# Side-chain swaps in a minibinder against a MobC relaxosome protein

The target was a MobC family plasmid mobilization relaxosome protein from Eubacteriales, possibly just one domain of it.

Target sequence: MSRLNEELKIRISPEDKERIKLKMEDAGILTMSAYVRKMALDGICIRLDLKDVRQLTVMLRRCSDNLNQYAKRANETGSIYAVDIEDLQKRLDEIWELSRQSLASLAAIR

Starting 65-residue binder: MMAEPLARALRRLKASINEKVRRLERYADSGGDAIAAILDEIDDEVAELYRAAVRVRRELRRRRR

Structure prediction before any mutation:
């Protein structure tokens, strides 16, 4: 393991220092330098909300269930209803909008 | 890290899925086999997105602990 020869200086507000101390306790990490090093090296820099990703998985699963139903009907009847195509596009647009909002911040992080 | 593969898949598959939905509109009465084939193509791409989203969800849950 490499020696720790280099130094980082970071200014933080008193409020942020306290919040970092609470996160250190939750993680079981004893020093602020170890915590900051771990999060900078191993942390995912994320603006994705777990709630939004969970919602995305729910919407995608429902979309797949609907597609299977439409395919079954198309095989039986020879056609697909215009209202079902409109609903499919509407559900897809909701998925695209959620993903756009959730993922735009990742592009800004660079 | 895991979010970048999902973002890449969403950008690629959004365009592909939307084009296939336009094909459905164009060929809505072209026979059940053709329609079902297009729907199966869309479902395959939706499933790819779903698997990518699940991988991100698992990683986010793991890192919060």
């Amino acid at each position: 393991m490499s020696r720790l020869n280099e130094e980082l200086k970071i200014r933080i507000s008193p409020e942020d220092k306290e919040r970092i101390k609470l996160k250190m306790e939750d993680a079981g990490i004893l020093t602020m330098s170890a915590y900051v090093r771990k999060m900078a090296l191993d942390g995912i820099c994320i603006r994705l909300d777990l709630k939004d990703v969970r919602q995305l998985t729910v919407m995608l699963r429902r979309c797949s269930d609907n597609l299977n139903q439409y395919a079954k009907r198309a095989n039986e009847t020879g056609s697909i209803y215009a209202v079902d195509i409109e609903d499919l596009q509407k559900r897809l647009d909701e998925i695209w909008e959620l993903s756009r909002q959730s993922l735009a911040s990742l592009a800004a992080i660079r | 890290m895991m979010a970048e593969p999902l973002a890449r898949a969403l950008r690629r598959l959004k365009a592909s899925i939307n084009e296939k939905v336009r094909r459905l509109e164009r060929y809505a009465d072209s026979g059940g086999d053709a329609i079902a084939a297009i729907l199966d193509e869309i479902d395959d791409e939706v499933a790819e997105l779903y698997r990518a989203a699940v991988r991100v969800r698992r990683e986010l849950r793991r890192r919060r602990r």

Nothing here was measured: every structure and every effect on binding was predicted.

The binder lay as two helices against a largely helical target surface. On helix 1, L10, K14, I17 and N18 gathered around target L92, W96 and S99. On helix 2, I35, L39, I42, V46, L49 and Y50 followed a stretch running from target I80 past L67 and L60 to T57. The backbone of binder A28, in the connecting loop, hydrogen-bonded to that of target I80.

Swaps always refer to binder residues. Each variant was built on and compared with the incumbent, the best design up to that point.

## K14R/L24I/V46F/R57Q

K14R/L24I/V46F/R57Q was expected to weaken binding greatly, and the starting design stayed. The variant had no reliable placement on the target. Binder V46 had sat against target L60 and C63, where a phenyl ring may have been too bulky. However, the residues contacting target W96 (K14) and T57 (R57) changed too, so no single swap could be blamed.

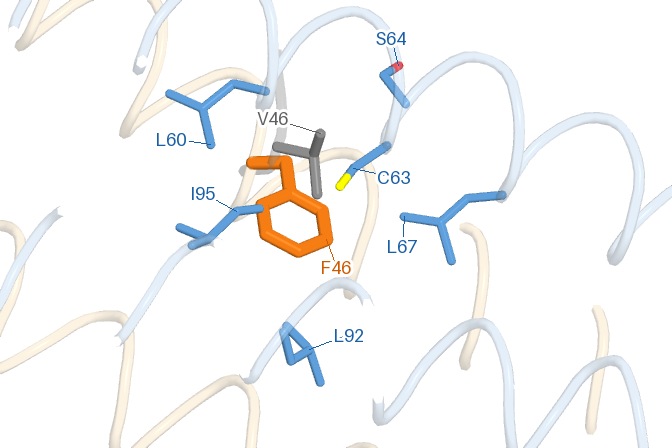
V46F beside target L60, C63 and L67, with the old side chain gray, the new one orange and target residues blue. These views use one predicted model apiece and draw its polar contacts as dashes; a bond that most other predictions lack is treated as absent in the text.

## M2I/N18E/Y50L/R63M

M2I/N18E/Y50L/R63M versus the incumbent: predicted to bind far more strongly, and carried forward. Binder E18 kept the hydrogen bond to target W96 and added one to Q89, despite lying near the like-charged D93. Binder L50 held target T57 and L60 but gave up the tyrosine's contact with R61. Positions 2 and 63 made no lasting contact. The extra hydrogen bond or leucine's more compact fit could plausibly have explained the gain.

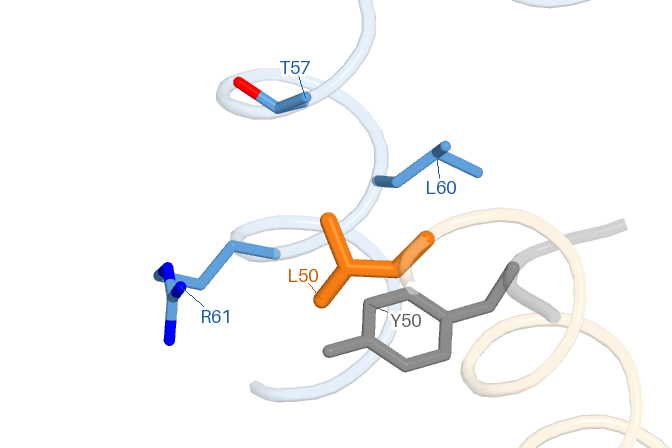
Y50L with target T57, L60 and R61.

## K14Y/D43S/L60W

Against the target, the K14Y/D43S/L60W form performed far worse than the incumbent in prediction and was dropped. No dependable complex emerged. Binder D43 had hydrogen-bonded to target S64 and touched L67, which a shorter serine might not have reached. Tryptophan may also have crowded the spot where binder L60 met target D49, L50 and V53, while K14Y altered a neighbour of target W96.

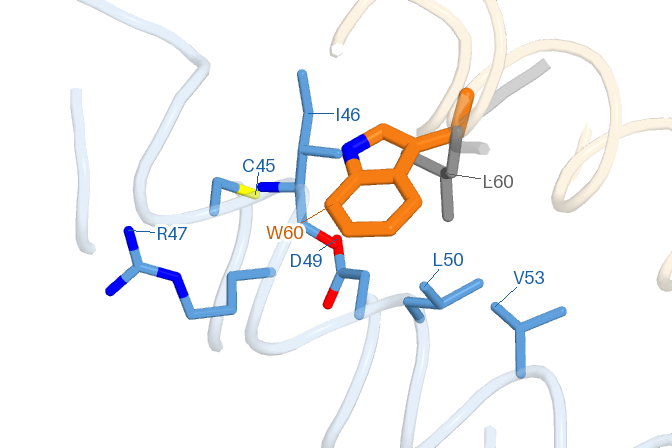
L60W near target D49, L50 and V53, with the variant laid onto the earlier design's pose.

## L49K/R57S

L49K/R57S made the modelled binder bind much worse, with no trustworthy pose, and was discarded. Binder L49 had rested against target L60 and W96, so lysine probably brought a charge into a greasy part of the interface. Serine also removed the long binder R57 side chain, which had lain along target V53 and R54 and hydrogen-bonded to T57.

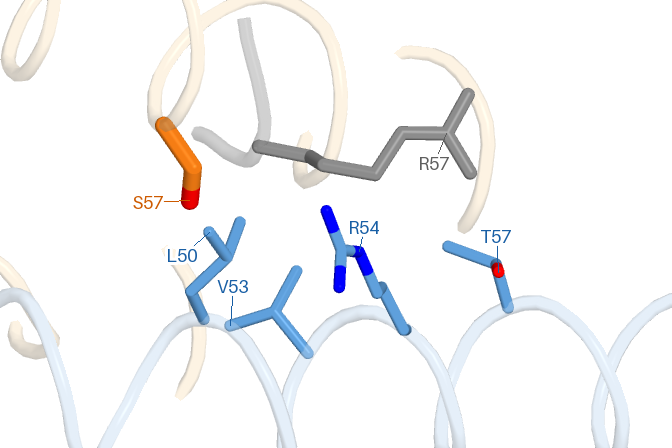
R57S near target V53, R54 and T57, with the variant superposed on the earlier design's pose.

## L10M/E25K/L39G

L10M/E25K/L39G was expected to weaken binding severely and was not kept. Its position on the target was unresolved. Binder L39 had nestled among target Y70, A71 and I80. Glycine offers no side chain and tends to destabilize helices, making it the likeliest culprit. The swaps at binder L10, beside target W96 and S99, and E25, beside target I85, could also have contributed.

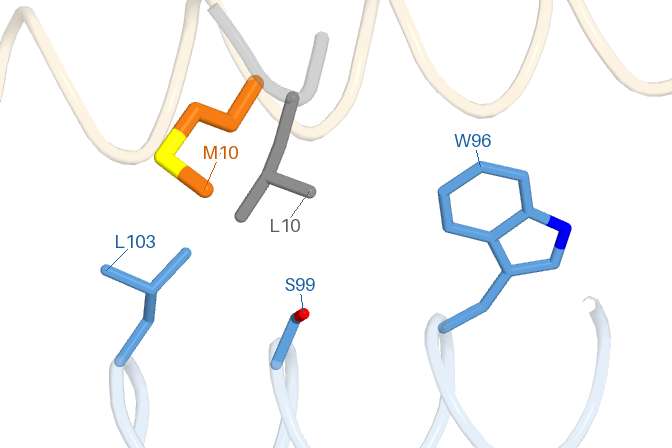
L10M near target W96, S99 and L103, with the variant laid onto the earlier design's pose.

## M1F/D29P

M1F/D29P versus the incumbent: far weaker in prediction, with no convincing docking, so it was set aside. Binder M1 had made no persistent contact and D29 had only grazed target G78 and S79, so side-chain contacts did not explain the loss. Proline may have distorted the loop next to binder A28 and its backbone hydrogen bond to target I80.

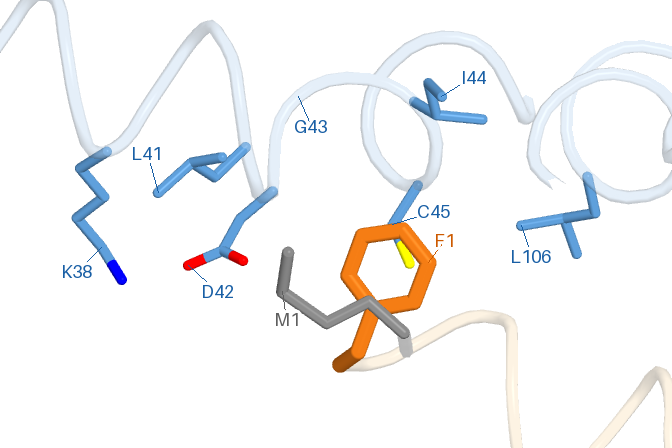
M1F with target residues including L41, I44, C45 and L106.

## E25R/D43N

Against the target, the E25R/D43N form was predicted to perform better, and it became the incumbent. Binder E25 had simply leaned on target I85, whereas R25 formed a salt bridge with E86 and a hydrogen bond to Q89. Binder N43 kept the contacts with target S64 and L67 and added a hydrogen bond to N68, as suits an amide that can both donate and accept.

The loop's backbone bonds also shifted: binder G32 replaced G31 as the partner of target G78, and A28 lost its bond to target I80. Both swaps gained polar partners, so either could have driven the improvement.

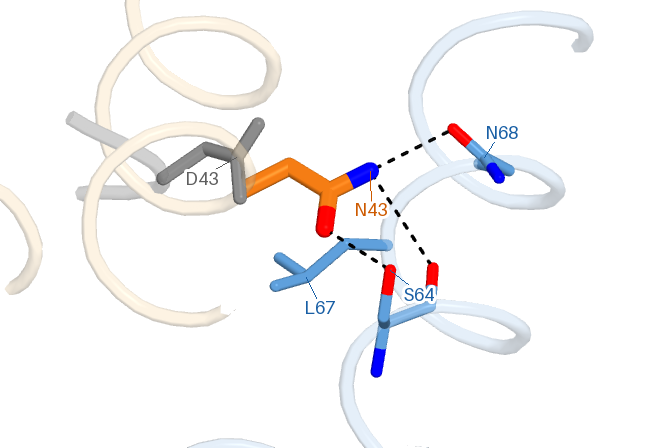
D43N with target S64, L67 and N68.

## L10F/I35L

L10F/I35L left modelled binding about the same, and the incumbent stood. Binder F10 added target I95 to the existing W96 and S99 contacts, while L35 kept target S79 and I80 but lost A74. Either both sites tolerated a different hydrophobic shape, or a gain at one offset a loss at the other.

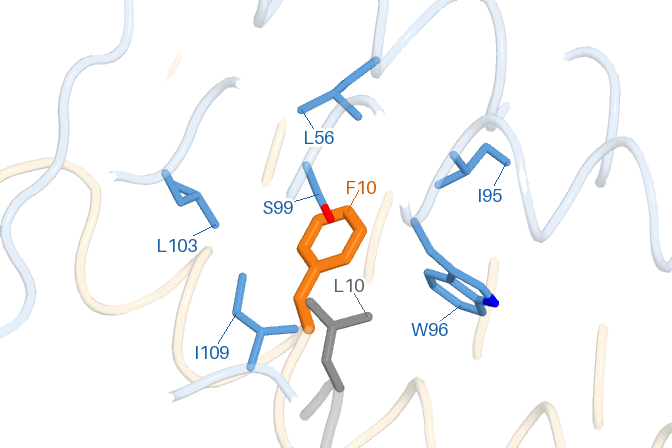
L10F with target I95, W96, S99 and L103.

## L6A/R25Y

L6A/R25Y was expected to weaken binding and was rejected. Binder Y25 lay against target I85 and E86, but arginine's salt bridge to E86 and hydrogen bond to Q89 were gone. Position 6 touched the target only lightly with either side chain. The lost polar pairing therefore seemed the better explanation, although alanine could also have loosened the binder's own packing.

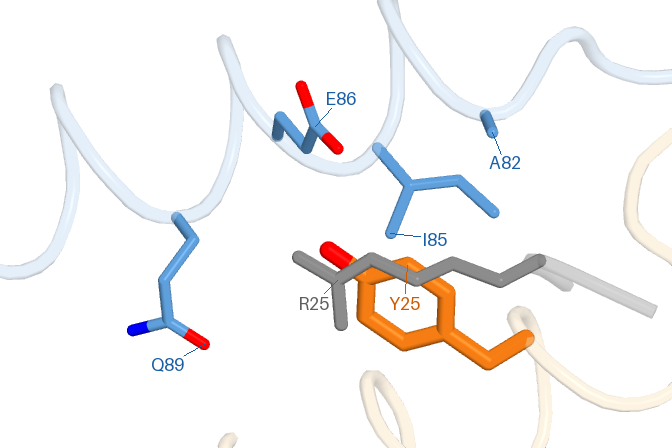
R25Y with target I85, E86 and Q89.

## I17V/I35A

I17V/I35A versus the incumbent: roughly equivalent in predicted binding, and not adopted. Binder V17 still reached target L92 and W96. Binder A35 retained target I80 but lost A74 and S79, while contacts with target L103 and L106 appeared elsewhere. Together with the leucine result, this suggested that position 35 did not need isoleucine's full shape.

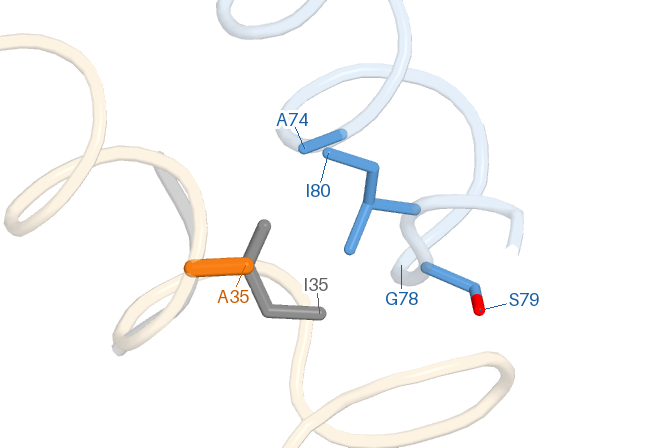
I35A with target A74, S79 and I80.

## L13V/K14E/R57Q

Against the target, the L13V/K14E/R57Q form performed better in prediction and took over as incumbent. Binder E14 stayed against target W96 and gained a salt bridge with R100. Binder R57 had sat near the like-charged target R54, and neutral Q57 removed that pairing while only skimming V53, R54 and T57. Position 13 had no stable contact either way.

Binder A28 also regained its backbone bond to target I80. Better charge matching was a reasonable explanation for the gain, though neither charge swap was tested alone. R57Q had also appeared in the first variant, whose large loss thus probably involved its other swaps.

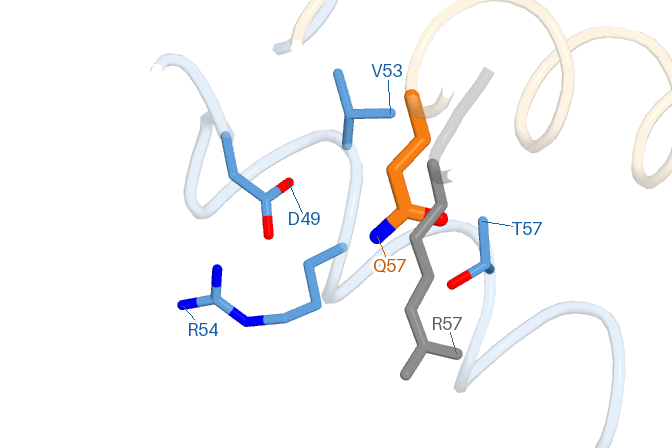
R57Q with target V53, R54 and T57.

## V21L/I42V/N43D

V21L/I42V/N43D made the binder bind far worse in prediction, without a credible pose, and was dropped. Aspartate at 43 had been compatible with docking in earlier designs, so that reversion was unlikely to be the whole cause. Leucine may have crowded the space where binder V21 brushed target I85, L88, Q89 and L92. Shortening binder I42 may have loosened its hold on target L67.

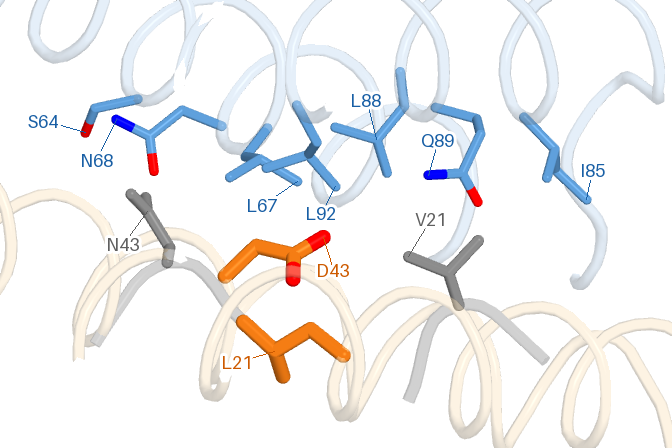
N43D and V21L near target S64, N68, L88 and L92, with the variant superposed on the earlier design's pose.

## E18K/D29N

E18K/D29N was expected to leave binding essentially as it was, and the incumbent remained. Binder K18 rested on target W96, giving up the hydrogen bonds to Q89 and W96 but also the like-charge pairing with D93. Those effects may have cancelled, suggesting that glutamate was not essential here. Binder N29 stayed at the fringe, near target S79 and I80.

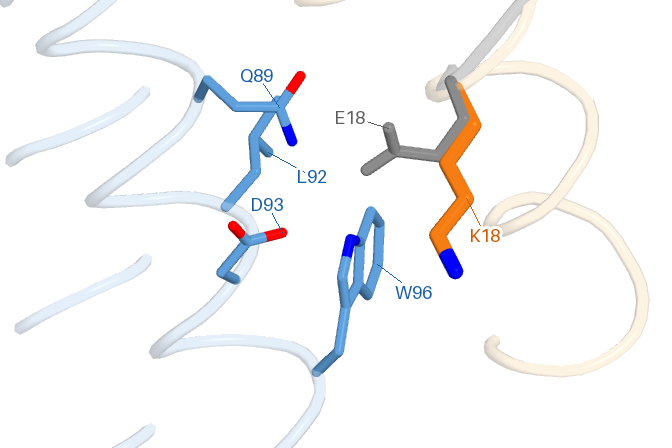
E18K with target Q89, D93 and W96.

## L24V/L49M/M63H/R65E

L24V/L49M/M63H/R65E versus the incumbent: predicted to be much weaker, and not retained. Binder V24 settled against target I80 and I85, and M49 added target W96 to its L60 contact. Neither H63 nor E65 engaged the target consistently.

Elsewhere, binder A3, L6 and L10 lost contact with target L106, L103 and W96, respectively. The start of helix 1 may have been displaced, but the local contacts did not account for so large a loss.

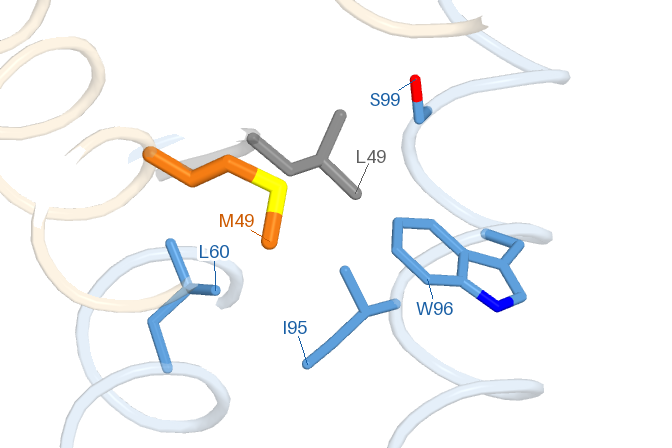
L49M with target L60, I95, W96 and S99.

## E14Y/D29Q/V56I/L60F

Against the target, the E14Y/D29Q/V56I/L60F form was computed to perform worse, and the incumbent held. Binder Y14 kept target W96 but lost the R100 salt bridge, a plausible cost. Binder I56 had the same partners as valine, target V53 and L106. Binder F60 traded target L48 for I46 while keeping L50 and L106, and Q29 remained peripheral. The added bulk did not appear to compensate.

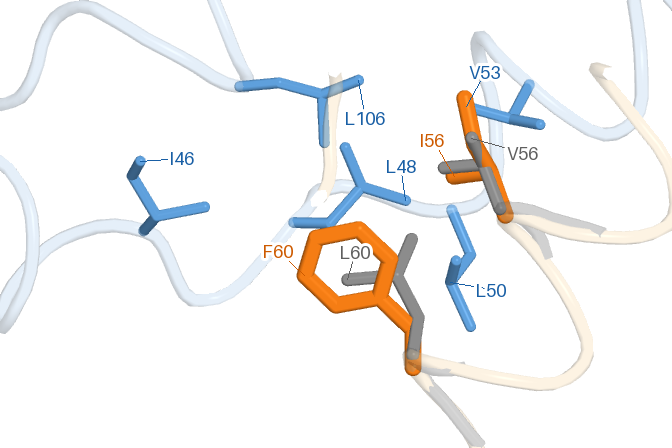
L60F and V56I with target I46, L48, L50, V53 and L106, with the old binder laid onto the new pose.

## N43Y/L49Q/L50E/R61I

N43Y/L49Q/L50E/R61I made predicted binding far worse and was discarded. The variant could not be placed with confidence. Binder L49 and L50 had both covered target L60, so glutamine and glutamate probably put polar groups against a hydrophobic patch. Tyrosine also replaced the amide that had hydrogen-bonded to target S64 and N68. Binder R61 had no regular partner to lose.

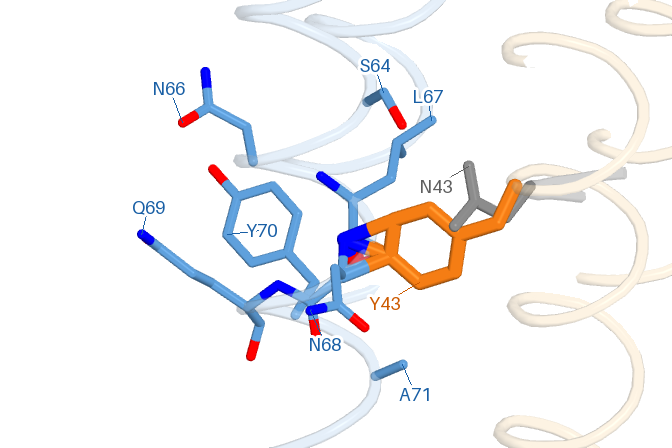
N43Y near target S64, L67 and N68, with the variant laid onto the earlier design's pose.

## The resulting design

The best design overall carried M2I/L13V/K14E/N18E/E25R/D43N/Y50L/R57Q/R63M. It was predicted to bind far better than the start, with a confidently modelled interface.

Final sequence: MIAEPLARALRRVEASIEEKVRRLRRYADSGGDAIAAILDEINDEVAELLRAAVRVQRELRRMRR

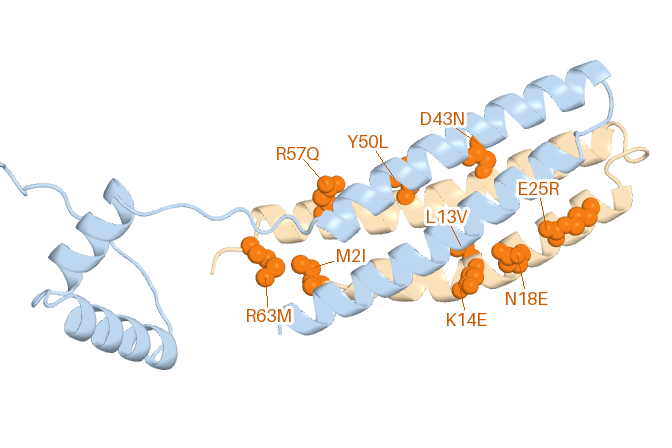
The whole final complex, with the target pale blue, the binder pale orange and side chains that differ from the start as orange spheres.

## What this target wants from a binder

The predictions favored a continuous hydrophobic face. Binder L10 and I17 flanked target W96, L39 met target Y70, A71 and I80, and I42, V46, L49 and L50 covered target L67 and L60. Binder V56 and L60 extended this face to target L106. Medium-sized aliphatic residues suited these sites, with some latitude at binder positions 10, 17 and 35.

Around that face, the predictions favored matched polar groups on the binder: an acid at 14 for target R100, arginine at 25 for target E86 and Q89, an amide at 43 for target S64 and N68, and a neutral residue at 57 beside target R54. Position 18 appeared to accept either charge.

Since swaps always came in groups, the cautions are inferences. The predictions argued against polar or charged residues at binder 49 and 50, glycine at 39, large aromatics at 43, 46 and 60, and proline at 29, in the loop whose backbone bonded to target G78 and I80.